A tryptophan on one strand of the LTD domain of human lamin tail domain-containing protein 1 was the landmark of the site examined here, which also took in a serine-rich strand and the loop that follows it. The binder was a nanobody (VHH). Structures were computed, and each change in binding reflects how a model rated the variant's predicted interface, not a measurement.

Target sequence: EVGQFTSSSLGDVEIAEVNVKGLFVKLINSSLDKEMAIGDHILQQNVNGQTISLYRFLPNIVMQANSTVTVWAAASEAKHQPPSDFLWKEQDKFRASPDCITILCKPNGQAIAWYTPIH

Starting nanobody sequence: DVQLVESGGGLVQPGGSLRLSCAASGFTFSEAVMGWFRQAPGKEREFIGAITWDIIVMYYEVSEKGRFTISRDNSKNTLYLQMNSLRPEDTAVYYCAARLLSSPSRFFGYWGQGTLVTVSS

This is the structural model for those sequences.
């Protein structure tokens, strides 16, 4: 059974999708006019309170208003094409199971968006 | 009439502990993402953590050091924040917040009035 998830955010950037096959995580900046600096931000996945994967954006990455960014896992065979598409070569697949929470954090580790199962 | 009422704040010495409570009413508590925030004088409101049904999302500094723990009791419609090893920089007004699953907004749309925690010797 495919689990259902909901996205929560403290601001305009949110996690729009974790691919059910684990091939990517998609972020969206829903602001119509404000860009968002995501350099050094952290995309992590936790299971039972334990971090099982952690991706850090390089410095100076900016999401344009009304745009998306996709972080692709290695199994996707996607191309690394910043600023919209980032290939994470070290991670075969993201975890998409309903025991996993995916979190976008500021560089200091403060969560600003998360993607959680609906029970 | 959604209501969130924080309690348990007060004056505590450095190294001490406090447990904050947030009594919730006016919505189906078990179907809400509940969160704790704080705002120190002159600073922006800071996210502490949230609990999504049974999954906890915490600000990593307090989680990694084991100082703060979020829990909820759905039978009592109450959200808790246990704060240990308190420091003067934890002095702030602490707010409970809710994001209802029924809401199309992905933001926390409901907030309590806050409870003051003062950590000083």
């Amino acid at each position: 059974e495919v689990g259902q998830f909901t996205s929560s955010s403290l601001g305009d950037v949110e996690i729009a999708e974790v691919n059910v096959k684990g091939l990517f995580v998609k972020l969206i900046n829903s602001s119509l006019d404000k860009e968002m600096a995501i350099g050094d931000h952290i995309l992590q996945q936790n299971v039972n309170g334990q971090t099982i994967s952690l991706y850090r954006f390089l410095p100076n990455i900016v999401m344009q208003a009304n745009s998306t960014v996709t972080v692709w896992a290695a199994a996707s065979e996607a191309k690394h094409q910043p600023p919209s598409d980032f290939l994470w070569k070290e991670q075969d697949k993201f975890r998409a199971s309903p025991d996993c929470i995916t979190i976008l954090c500021k560089p200091n580790g403060q969560a600003i968006a998360w993607y959680t199962p609906i029970h | 009439d959604v209501q969130l009422v924080e309690s348990g704040g007060g004056l505590v010495q450095p190294g001490g502990s406090l447990r904050l409570s947030c009594a919730a009413s006016g919505f189906t508590f078990s179907e809400a993402v509940m969160g704790w925030f704080r705002q120190a004088p002159g600073k922006e409101r800071e996210f502490i953590g949230a609990i999504t049904w049974d999954i906890i999302v915490m600000y990593y500094e307090v989680s990694e050091k084991g100082r703060f723990t979020i829990s909820r009791d759905n039978s009592k419609n109450t959200l808790y924040l246990q704060m240990n090893s308190l420091r003067p920089e934890d002095t702030a007004v602490y707010y409970c917040a809710a994001r209802l699953l029924s809401s199309p907004s992905r933001f926390f749309g409901y907030w309590g009035q806050g409870t003051l925690v003062t950590v000083s010797s």

Residues were numbered sequentially along each chain, not by an antibody scheme. In the starting model, binder residues F47, A50, V57 and F108 surrounded the target tryptophan, W114, while binder F37, F47, F107 and F108 lay against target L10. CDR3 ran along the serine-rich strand, and CDR2 reached target I101, T116 and P117. Each variant was made from and compared with the baseline, the best design up to that point.

Y59L in CDR2 of the binder left predicted binding flat against the baseline. The tyrosine had rested on target G109 and Q110, whereas the leucine met target I103 and A111, and binder Y60 took up the contact with Q110. One set of contacts appeared to have been traded for another of similar worth, and the starting design remained the baseline.

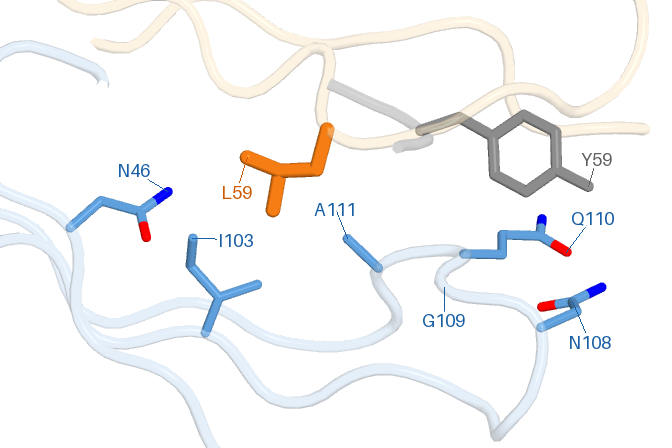
Y59L near target I103, G109, Q110 and A111, with the old side chain in gray, the new one in orange and target residues in blue. The close-ups each come from a single predicted structure, whose polar contacts are dashed; a bond that most other predictions lack is treated as absent in the text.

The F107R variant, altered in CDR3, was predicted to bind the target better. The phenylalanine had lain across target S9, L10 and G11. The arginine kept the G11 contact and formed a salt bridge with target D12, suggesting that pairing with this acidic loop residue more than repaid the lost aromatic packing. F107R was carried forward.

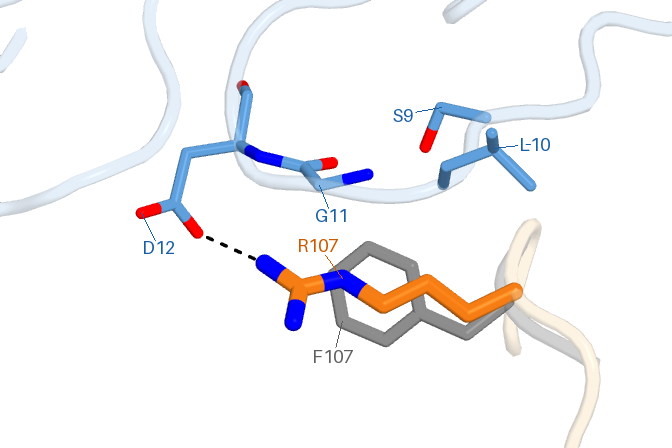
F107R beside target S9, L10, G11 and D12.

It seemed that R99S, also in CDR3, left computed affinity where it was. The arginine had hydrogen-bonded to target T6 and S8, and the much shorter serine held no stable contact. Elsewhere, binder I55 gained target T116 and H119, and binder Y59 gained target G109. Either these contacts compensated or the hydrogen bonds had contributed little. R99 was retained.

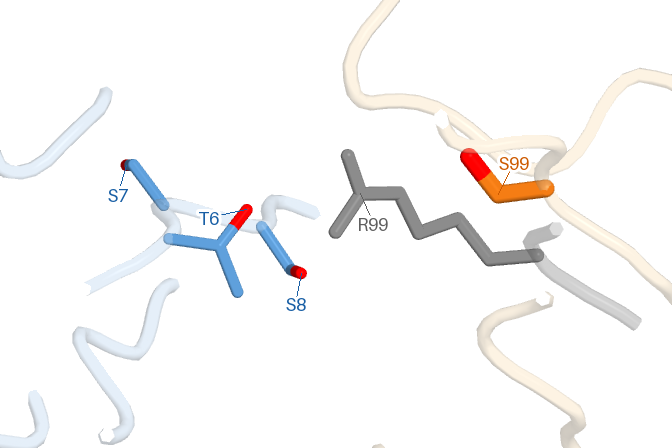
R99S beside target T6, S7 and S8.

With R107Y on the binder, predicted binding fell far below the baseline, and the substitution was discarded. An uncharged tyrosine could not reproduce the salt bridge to target D12. However, the variant could not be placed on the target reliably, so no contacts were available to explain why it fared so poorly when the similar phenylalanine had been accommodated.

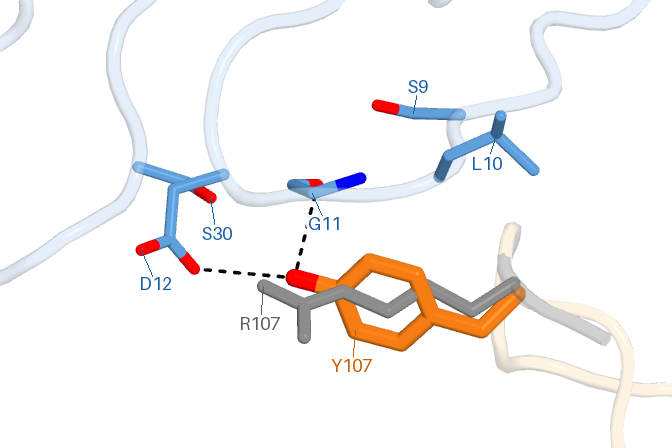
R107Y with target S9, L10, G11, D12 and S30.

The I56V variant, altered in CDR2, probably bound less well, according to the prediction. In the baseline model, I56 lay against target I101 and P117, the place held by binder I55 at the start. Valine, one carbon smaller, made no lasting contact. Binder T52 and W53 gained hydrogen bonds to target W114 and the P117 backbone, respectively, and binder Y59 met target N108, but these may not have made up for the hydrophobic contact. I56 was kept.

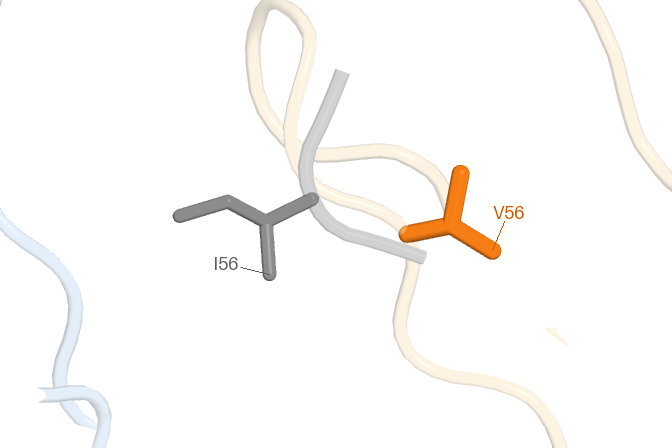
I56V, with the old binder laid onto the new pose and no target residue close enough to be drawn.

R99H appeared to leave modelled affinity lower. Histidine touched and hydrogen-bonded to target S8 but lacked the arginine's bond to T6, while CDR2 gained contacts with target H119 and I101. Because serine had given up both bonds without penalty, the missing T6 bond alone could not explain the decline. The rigid ring may have fitted awkwardly beside the strand. The baseline was unchanged.

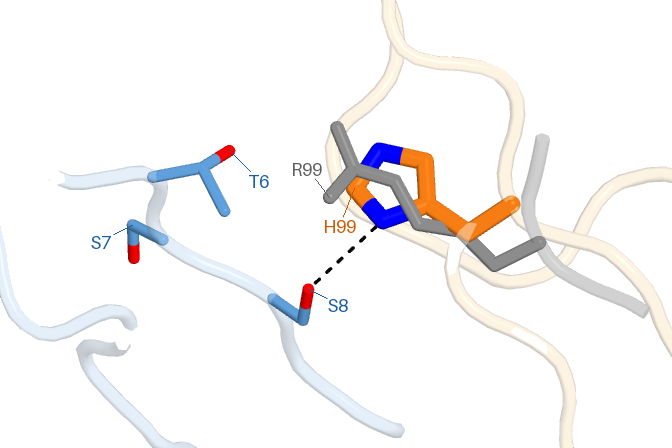
R99H beside target T6, S7 and S8.

R107L on the binder brought predicted binding down relative to the baseline. Leucine settled on target S9 and L10 in place of the arginine's G11 contact and D12 salt bridge. New contacts from binder V33, F47 and W53 to target W114, Q110 and P117, respectively, apparently did not offset the loss of the charge pair in this background. Arginine stayed.

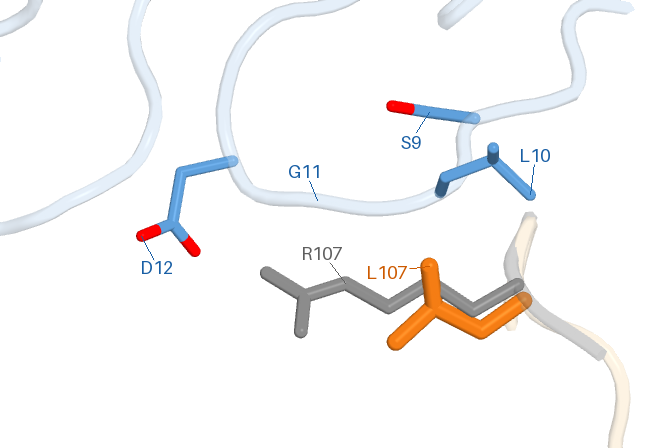
R107L beside target S9, L10, G11 and D12.

The R107K variant was predicted to bind about as well as the baseline. Lysine lay against target G11 and D12 and preserved the salt bridge, while CDR2 added contacts with target I101, I103 and H119. This suggested that a positive charge on a long, flexible side chain served here without the particular geometry of arginine. With no clear gain, the substitution was not adopted.

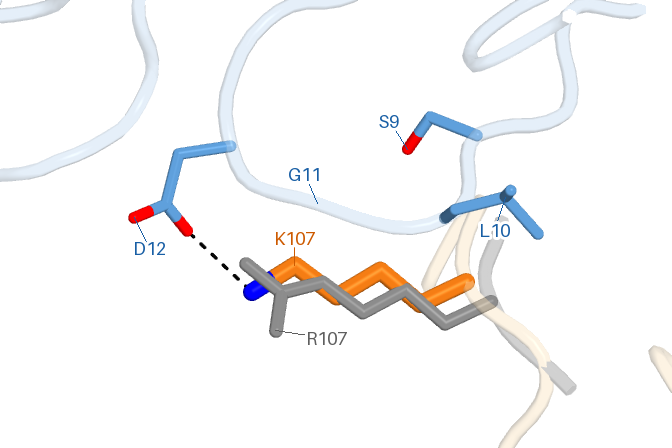
R107K beside target S9, L10, G11 and D12.

M58L in CDR2 left computed affinity higher. Methionine had contacted target I101 and W114 in the baseline model, yet the branched leucine had no consistent partner on the target. Instead, binder W53 gained a hydrogen bond to the backbone of target P117, and binder E61 gained one to target Q110. The benefit may therefore have been indirect, arising from how CDR2 sat against the target. The design carrying F107R and M58L became the baseline.

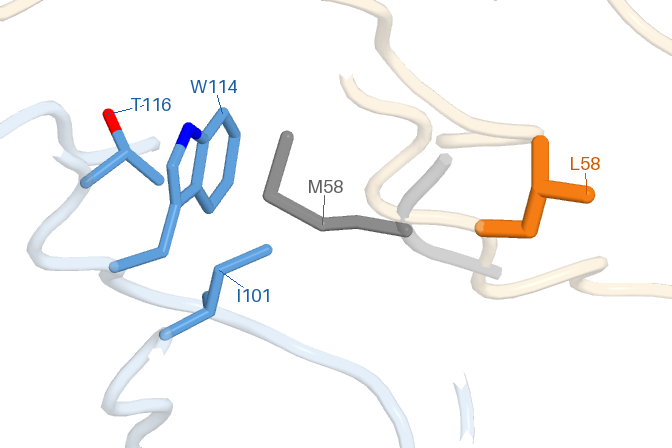
M58L with target I101, W114 and T116.

R107S on this binder sent predicted binding sharply down. The arginine had touched target G11, hydrogen-bonded to the L10 backbone and paired with D12, whereas serine only grazed target S9. Binder R99 also lost its bonds to target S7 and S8, and binder R106 its salt bridge to target E14. A short side chain here seemed to loosen much of CDR3, and the variant was set aside.

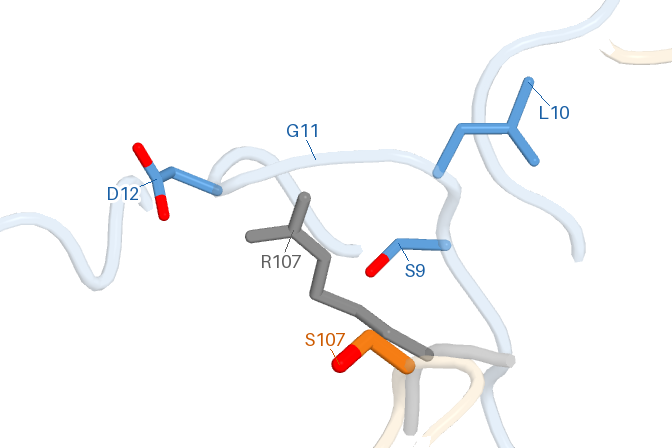
R107S beside target S9, L10, G11 and D12.

The R107K variant, now combined with M58L, was expected to bind about as well as the baseline. Lysine again kept the target G11 contact and the D12 salt bridge, though not the bond to the L10 backbone. Binder F37 and F108 lost contact with target L10, and binder R106 its pairing with target E14, while binder L101 gained target T6. The result again fitted a useful role for the charge pair, and R107 was retained.

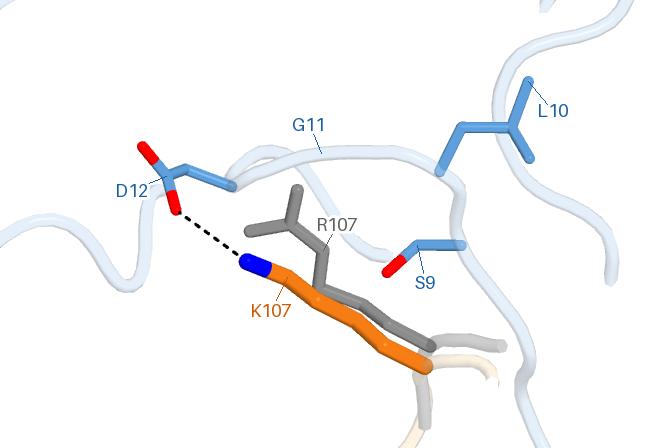
R107K in the M58L background, beside target S9, L10, G11 and D12.

It seemed that R107L, in the presence of M58L, left predicted affinity essentially unchanged. Leucine gave up the salt bridge but covered target S9, L10 and, this time, G11. Among other shifts, binder V33 gained target W114 and binder E61 lost its bond to target Q110. Since the same substitution had been unfavorable earlier, nonpolar packing could apparently stand in for the charge pair in some backgrounds only. The baseline stood.

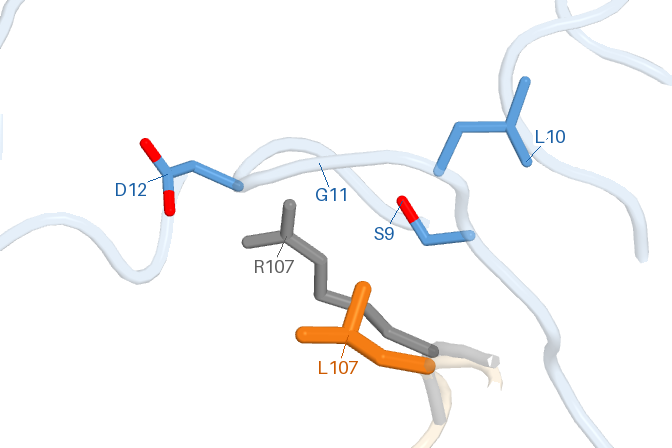
R107L in the M58L background, beside target S9, L10, G11 and D12.

With W53I in CDR2 of the binder, predicted binding dropped steeply. The tryptophan had spanned target T6 and I118 and hydrogen-bonded to the backbone of target P117. Isoleucine has neither the broad ring nor a side-chain hydrogen-bond donor, which may account for the loss, although no dependable arrangement of the complex emerged to show this. W53 was kept.

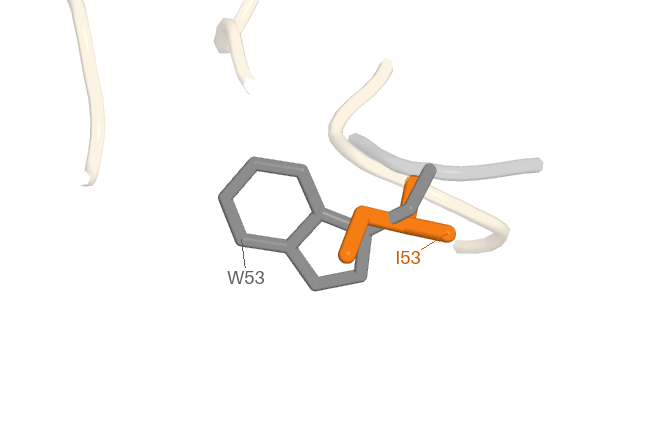
W53I, with the old binder laid onto the new pose and no target residue close enough to be drawn.

The T52Q variant, altered at the adjacent CDR2 position, was predicted to bind the target better. Threonine had only brushed target T116, whereas glutamine hydrogen-bonded to both T116 and the backbone of P117, plausibly because its longer side chain brought an amide within reach. Binder W53 gave up its contacts with target T6 and P117, and at target Q110 a contact from binder Y59 replaced the bond from binder E61. T52Q was carried forward.

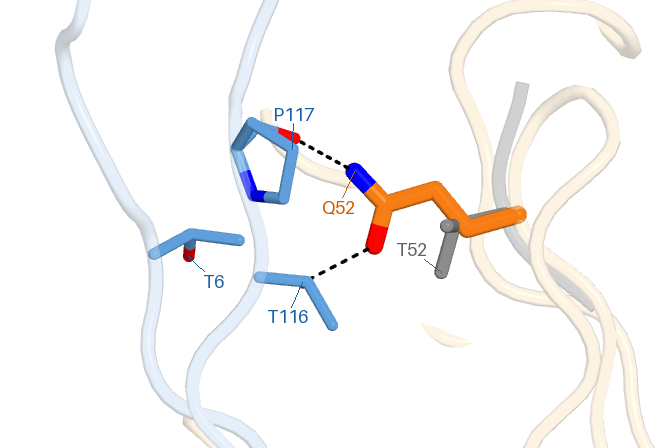
T52Q with target T6, T116 and P117.

The best design overall combined T52Q, M58L and F107R. It was predicted to bind far better than the starting nanobody, and its interface was modelled with moderate confidence.

Final nanobody sequence: DVQLVESGGGLVQPGGSLRLSCAASGFTFSEAVMGWFRQAPGKEREFIGAIQWDIIVLYYEVSEKGRFTISRDNSKNTLYLQMNSLRPEDTAVYYCAARLLSSPSRRFGYWGQGTLVTVSS

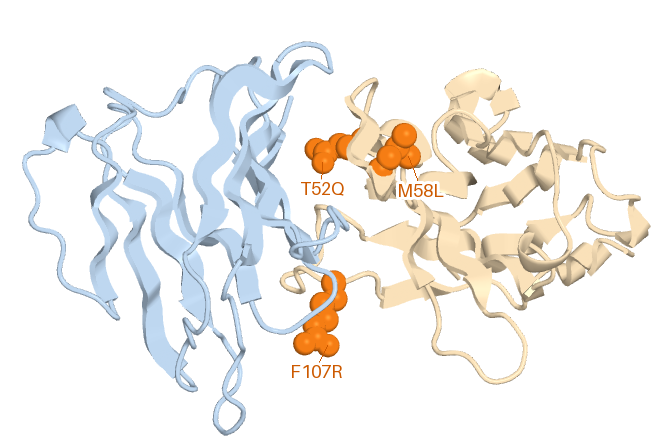
The whole final complex, with the target in pale blue, the binder in pale orange and the side chains that differ from the start as orange spheres.

Taken together, the predictions favored a binder with a hydrophobic center flanked by long polar side chains. Binder F37, F47, A50, V57 and F108 covered target L10 and W114, binder I55 lay on target I101 and P117, and binder R106 paired backbone to backbone with target S9, although none of these positions was varied. In CDR2, the models favored glutamine at 52 to reach target T116 and P117, tryptophan at 53, which ended up against target H119, and leucine over methionine at 58, despite its lack of direct contact. At binder position 107, arginine or lysine facing target D12 was the most dependable choice, and leucine matched them only alongside M58L. Leucine at binder position 59 and serine at 99 were tolerated without benefit. The binder substitutions that the predictions most strongly disfavored were serine or tyrosine at 107 and isoleucine at 53, followed by histidine at 99 and probably valine at 56.